A minibinder against a Siphonobacter 4'-phosphopantetheinyl transferase

The binder covers a surface built from several helices, the adjoining strands and the loops around them, where aromatic side chains lie among acidic and basic ones. This surface belongs to a 4'-phosphopantetheinyl transferase superfamily protein from an unclassified Siphonobacter, and the sequence shown may be one domain of it. All structures and changes in binding described here come from computation, with none measured at the bench.

Target: MIDLVDWAQAKADSHWRRKGFLAKVFSSQEQQLITTAADPDVMVWTLWSMKESAYKLSFIQNPVRRYATTALVCQINSFDAKFMSGEVYYTQQRFYTQSFLRDSYIVTVSSHTTAFQEPIIVPFRKSDYTSQHAAMQQSICSHFYQRFGSSAKMTLSRTPEGIISITSSHGQLLVPCTHHGHFGAFLFIAQR

Starting design, a helical minibinder of 63 residues: MTEKEELAELYRKLYEYAVRKLKNAKSEEDREFYERLLERMKEYANSPDGIRFMYYANYDPDD

Modelled complex:
Amino acid sequence: MIDLVDWAQAKADSHWRRKGFLAKVFSSQEQQLITTAADPDVMVWTLWSMKESAYKLSFIQNPVRRYATTALVCQINSFDAKFMSGEVYYTQQRFYTQSFLRDSYIVTVSSHTTAFQEPIIVPFRKSDYTSQHAAMQQSICSHFYQRFGSSAKMTLSRTPEGIISITSSHGQLLVPCTHHGHFGAFLFIAQR
Amino acid sequence: MTEKEELAELYRKLYEYAVRKLKNAKSEEDREFYERLLERMKEYANSPDGIRFMYYANYDPDD
Repeated sequence: MIDLVDWAQAKADSHWRRKGFLAKVFSSQEQQLITTAADPDVMVWTLWSMKESAYKLSFIQNPVRRYATTALVCQINSFDAKFMSGEVYYTQQRFYTQSFLRDSYIVTVSSHTTAFQEPIIVPFRKSDYTSQHAAMQQSICSHFYQRFGSSAKMTLSRTPEGIISITSSHGQLLVPCTHHGHFGAFLFIAQR
Repeated sequence: MTEKEELAELYRKLYEYAVRKLKNAKSEEDREFYERLLERMKEYANSPDGIRFMYYANYDPDD
């Protein structure tokens, strides 16, 4: 699954340094990762997006669970200026994550394996949500036709879990997507 | 609970919280922050990721 954090939007929408916030959202070990990081803002939002992406993946397996940020426990395995690799532990399950660190956003992909696709990023030119949502749909459709040909008939729908699905002559694709601030992102995952 | 039902509950709680914080604001910085937050909530009311971010970054039942 996938979760994106827009840098500028996160700064506008959060006072994460306020008293009590870190303890509400993060474990003591995660708080130590944040406070000792070279860039605490990057670490806060990376750990946040790890939790969100792992929750989304766990929701596919158990769609009745309620989200609780402190119940999702993150571990960072390796990182550099462009990537962070990690794990999230939730309900005695382990999920793997790959975070893509960029100048204007962080995007994190969660998986049951250590194999990751790089997400397709949609930078929005318009500031209203309706126009941005339409741009996401257009990008999903155009990338589908680029990969499978313009003669493929497709139907967009949603799974019971709320994930976008493309049904076509090429089978069924899941399209996990995320939208925050002025960016969206998505993946194509083949159903077997 | 469905995703739609969850989103509506988060929106309601955050809205009530933000309105209270705005009414009780003791600084111009806080007033501007919660005014802008309420505006973004209206714009992104149908965005699951947007509402979840704003809720978990701000809502505090003890505040």

The first variant carries Y56D in the binder's third helix, where the tyrosine rests against the target's W48 and Y67. The substitution is predicted to destabilize the complex greatly. Aspartate still touches W48 and forms a salt bridge with target R66, but it loses Y67 and sits near the like charge of target E52. The new ion pair is probably poor compensation for an aromatic ring among aromatic neighbors.

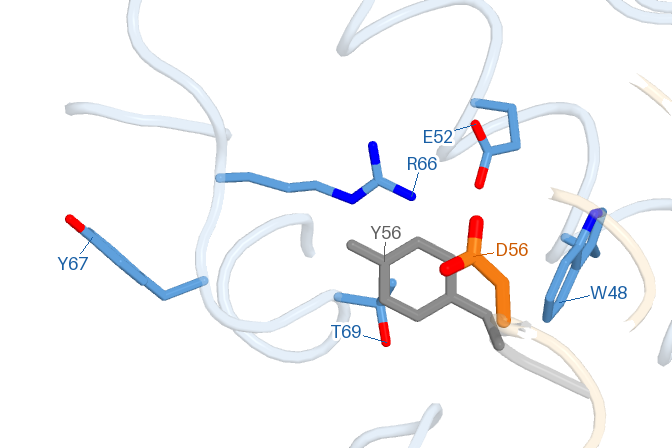
Binder substitution Y56D, with the old side chain in gray, the new one in orange, and target residues W48, E52, R66 and Y67 in blue. Throughout, dashed lines are the polar contacts of just the one model drawn; only those that persist from model to model count as bonds in the text.

R40Y alters the binder's second helix. The arginine lies against target A12 and D13, donating a hydrogen bond to the backbone of the former and forming a salt bridge with the latter. A large destabilization is predicted. Tyrosine only grazes the target, and binder F53 and M54 also lose contact with D13, which suggests that the arginine helps seat its neighbors.

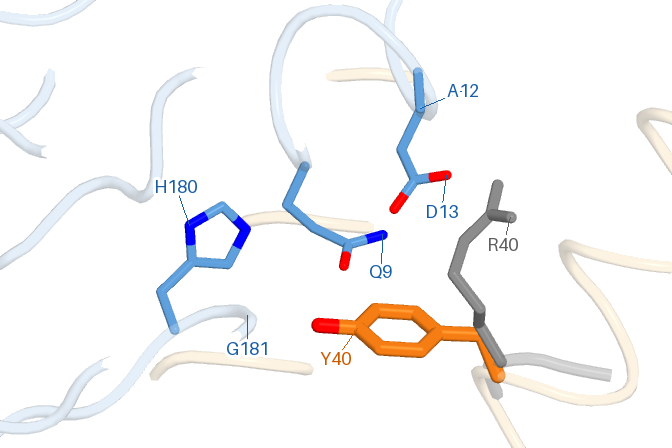
Binder R40Y with target Q9, A12, D13 and H180.

Binder F53, in the third helix, nestles among the target's A10, D13, W45, W48 and H180. Replacing it with aspartate, F53D, is predicted to leave the complex far less stable. No reliable binding arrangement emerges, plausibly because a small, charged group is a poor match for a pocket lined with tryptophans.

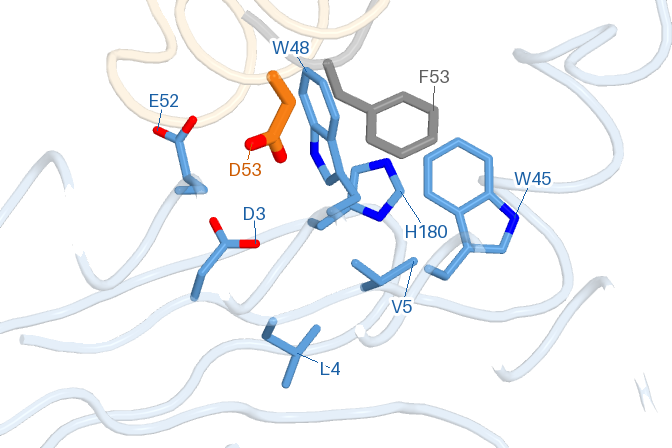
Binder F53D with target D3, W45, W48 and H180.

F53Y keeps the ring that occupies this pocket and adds a hydroxyl. This too is predicted to destabilize the complex severely. The binder's placement becomes uncertain, so the cause cannot be seen directly, but the hydroxyl may be hard to accommodate.

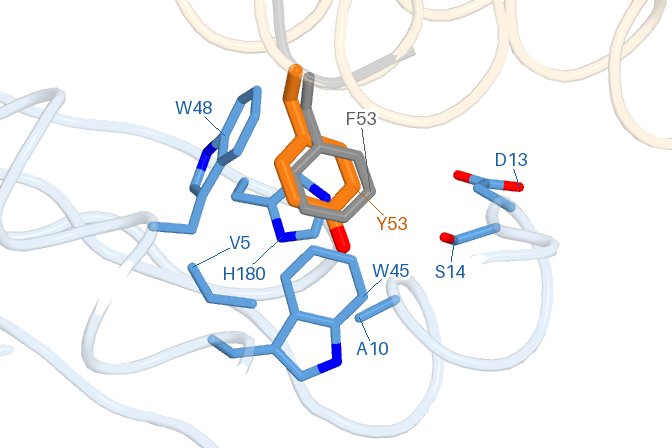
Binder F53Y with target A10, D13, W45, W48 and H180.

In the binder's second helix, F33 leans on target D13 and H15. With F33V, the predicted stability of the complex falls sharply. The model cannot dock this variant with confidence. Valine may be too short to cover the same surface, and its branching near the backbone is less favorable in a helix.

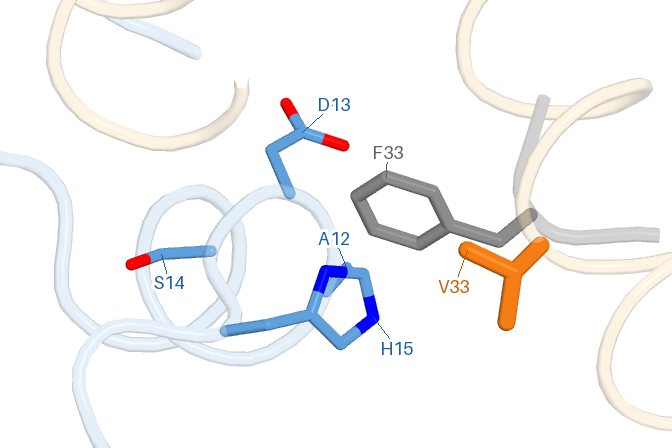
Binder F33V with target D13 and H15.

F53P puts proline in place of the binder ring that contacts the target's two tryptophans, W45 and W48. The complex is predicted to be strongly destabilized. Proline touches only W48, the binder shifts, and its R40 comes away from target A12 and D13. Proline probably leaves much of the pocket empty, and it lacks the backbone NH used in helical hydrogen bonding.

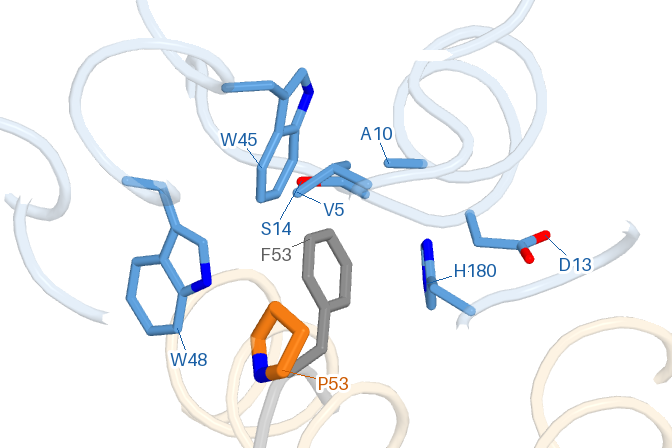
Binder F53P with target A10, W45, W48 and H180.

The neighboring binder residue, M54, lies against target D13. M54L is predicted to stabilize the complex and becomes the best design so far. Leucine keeps the D13 contact. Elsewhere, the backbone of binder M1 gains a hydrogen bond to target R65, and contacts around target Y129 are both gained and lost. These changes offer no clear explanation, although the less flexible leucine may provide similar packing at a lower entropic cost.

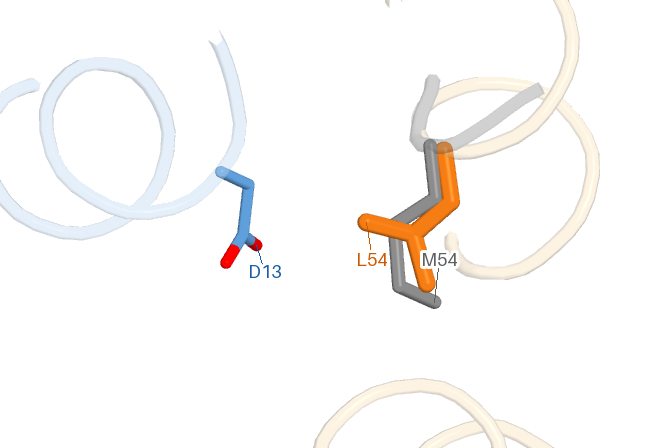
Binder M54L with target D13.

On this leucine background, E29K reverses a charge in the binder's second helix, at a position with no persistent target contact. The prediction is a less stable complex. Lysine finds no steady partner either, and the contacts at this position do not explain the loss.

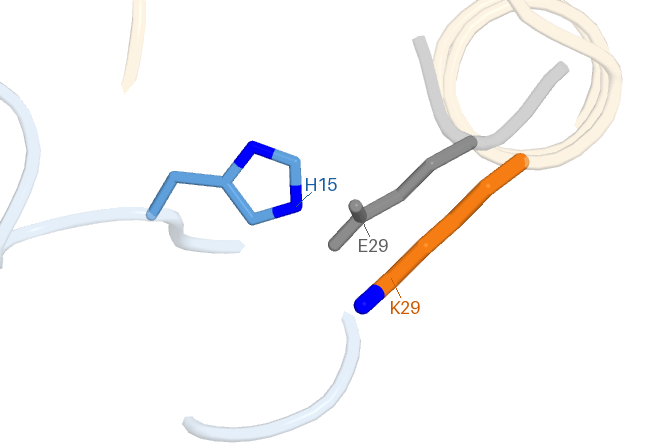
Binder E29K with target H15.

In the best design so far, binder R40 lies along target Q9 and D13 and retains its salt bridge to D13. R40K preserves the positive charge, and it is predicted to destabilize the complex greatly. Lysine merely brushes both residues, and the salt bridge is gone. Together with the tyrosine result, this suggests that the site needs the reach and broad hydrogen-bonding group of arginine.

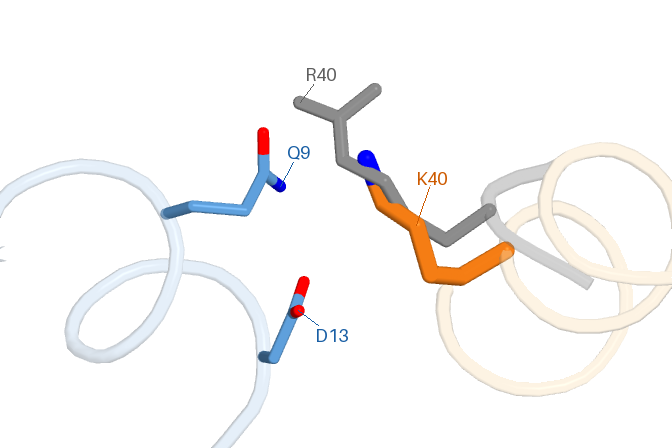
Binder R40K with target Q9 and D13.

Near the binder's amino terminus, T2 makes glancing contact with target R65. Destabilization is predicted for T2I. Isoleucine packs against R65, but that arginine loses its salt bridge with binder E6 and its hydrogen bond to the backbone of binder M1. The added nonpolar contact appears to be worth less than the polar ones lost.

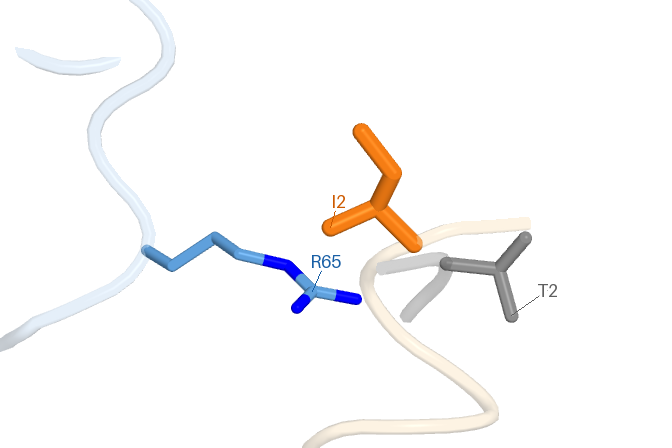
Binder T2I with target R65.

F53Y is now made alongside L54, with the binder's phenylalanine still contacting target A10, D13, W45, W48 and H180. Again the complex is predicted to be much less stable. No dependable arrangement is found, so the adjacent leucine does not seem to make the hydroxyl acceptable.

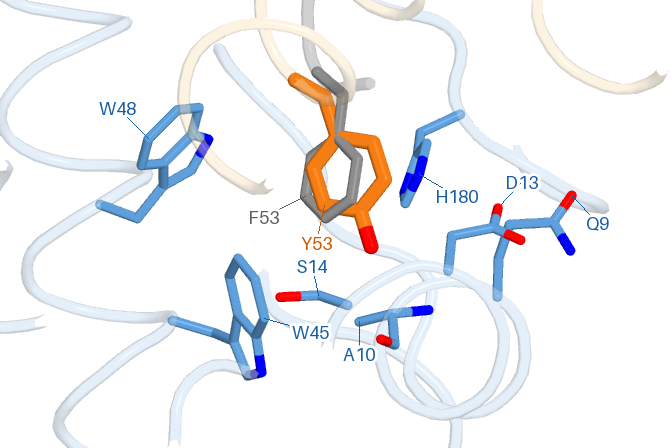
Binder F53Y on the L54 background, with target A10, W45, W48 and H180.

L54K places a positive charge where the binder's leucine meets target D13. The substitution is predicted to destabilize the complex heavily, and the binder no longer has a well-defined position. An acidic neighbor does not guarantee a useful salt bridge. Since methionine and leucine both fit here, the position probably calls for nonpolar packing.

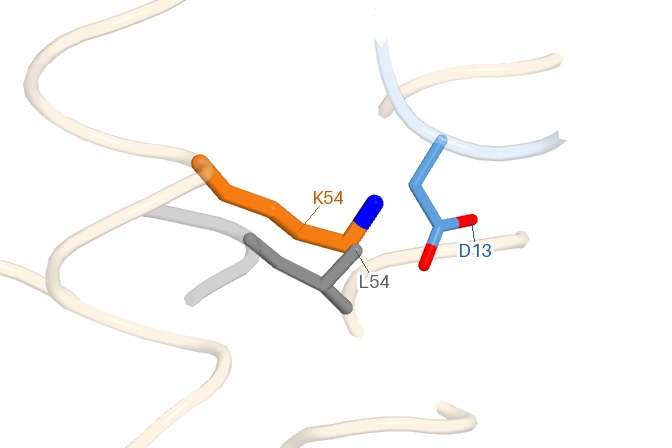
Binder L54K with target D13.

F53L exchanges the binder's ring in the tryptophan-lined pocket for an aliphatic side chain. A large loss of stability is predicted. Leucine keeps target W45, W48 and H180 and picks up V5, but loses A10 and D13, while binder S47 moves from target Y129 to H179. Hydrophobicity alone seems insufficient without phenylalanine's size and flat shape.

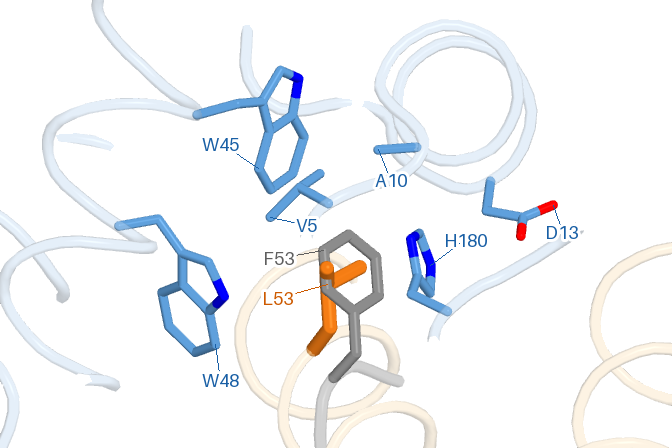
Binder F53L with target V5, A10, W45, W48 and H180.

G50T adds a side chain in the binder's third helix, where glycine only skims target H179. This variant is predicted to stabilize the complex and takes over as the best design so far, carrying both T50 and L54. Threonine lightly touches target H179 and H180. Binder E43 gains packing against target D128 and Y129 and a hydrogen bond to the Y129 backbone, while binder Y59 loses one to target K24. With so little direct contact, the benefit may come from restraining a flexible glycine position and adjusting how the binder sits.

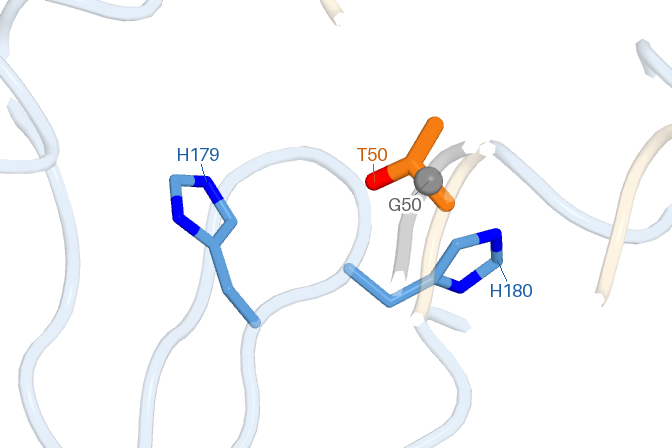
Binder G50T with target H179 and H180.

Binder R36, in the second helix, has only marginal contact with target A12. R36K is predicted to leave the stability of the complex essentially unchanged, and it is not carried forward. Lysine makes no lasting target contact. Unlike R40, this arginine apparently has little to lose at the interface.

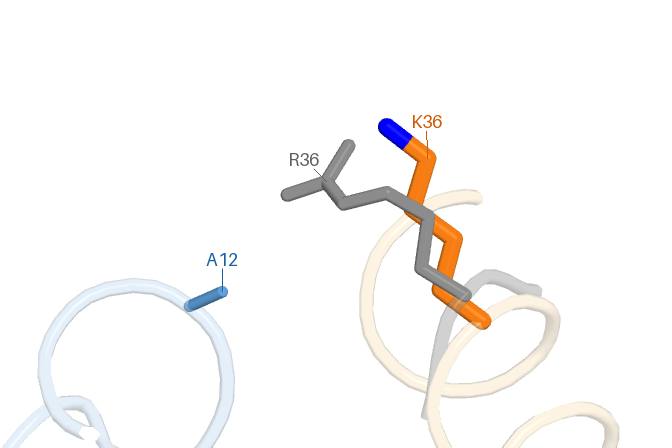
Binder R36K with target A12.

D49Y replaces an aspartate in the binder's third helix that forms a salt bridge with target K56 and hydrogen bonds with target T178 and the H179 backbone. It also lies near the target's acidic D3 and E52. The complex is predicted to be far less stable with tyrosine. The ring packs along target C177, T178 and H179 but makes none of the polar bonds, which probably matter more than any relief from charge repulsion.

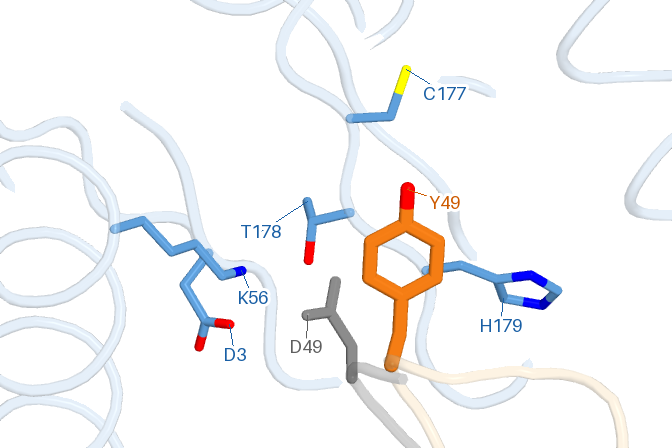
Binder D49Y with target K56, C177, T178 and H179.

In the best design so far, binder F53 contacts target A10, W45, W48 and H180. F53R is predicted to destabilize the complex greatly. Arginine forms a salt bridge with target D3 and hydrogen bonds with H180 and the L4 backbone, but gives up A10 and W45. New polar bonds apparently cannot make up for the lost nonpolar packing.

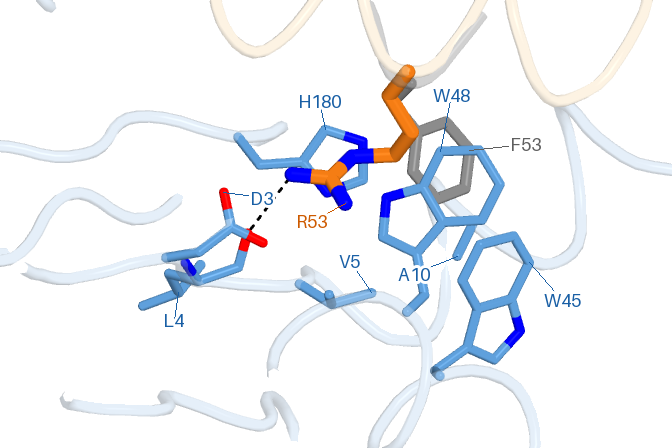
Binder F53R with target D3, L4, A10, W45, W48 and H180.

With T50 and L54 both present, F53Y again adds a hydroxyl to the ring in that pocket. Destabilization is predicted, though less severe than on the earlier backgrounds. Tyrosine keeps the same target neighbors, and binder D60 loses a salt bridge to target K24. The pocket contacts do not explain the loss, but a cost for burying the hydroxyl would fit each tyrosine result at this position.

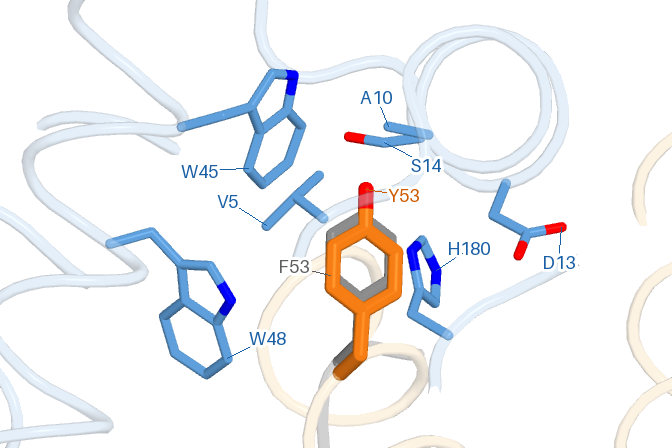
Binder F53Y on the T50 and L54 background, with target A10, W45, W48 and H180.

The best design overall combines G50T and M54L. Its interface is modelled with confidence, and it is predicted to form a much more stable complex than the starting design.

Final design: MTEKEELAELYRKLYEYAVRKLKNAKSEEDREFYERLLERMKEYANSPDTIRFLYYANYDPDD

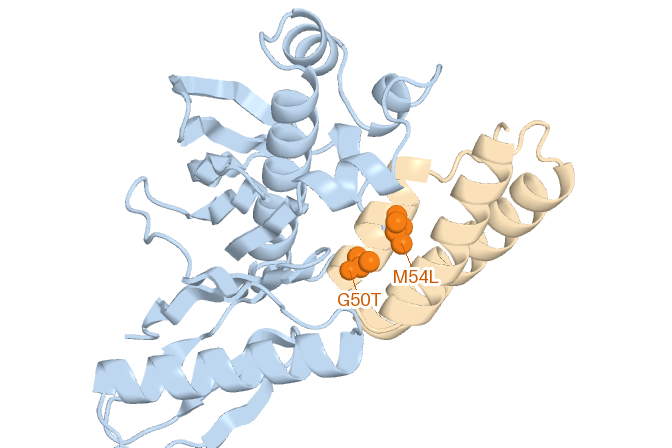
The final complex, with the target in pale blue, the binder in pale orange, and the side chains of binder T50 and L54 as orange spheres.

For this target, the predictions favor phenylalanine at binder position 53, among target A10, W45, W48 and H180, over every replacement tried. They favor keeping the binder's other aromatic contacts as well, Y56 against target W48 and F33 against target D13 and H15. Two charged binder residues anchor the polar part of the interface: R40, paired with target D13, and D49, bonded to target K56, T178 and H179. Beside the central ring, leucine is preferred at binder position 54 and threonine over glycine at 50, while position 36 accepts either arginine or lysine.

The predictions argue against placing charge at binder positions 53, 54 or 56, shrinking the aromatic contacts, substituting lysine for R40, or trading established polar bonds for nonpolar bulk, whether at binder position 49 or around target R65.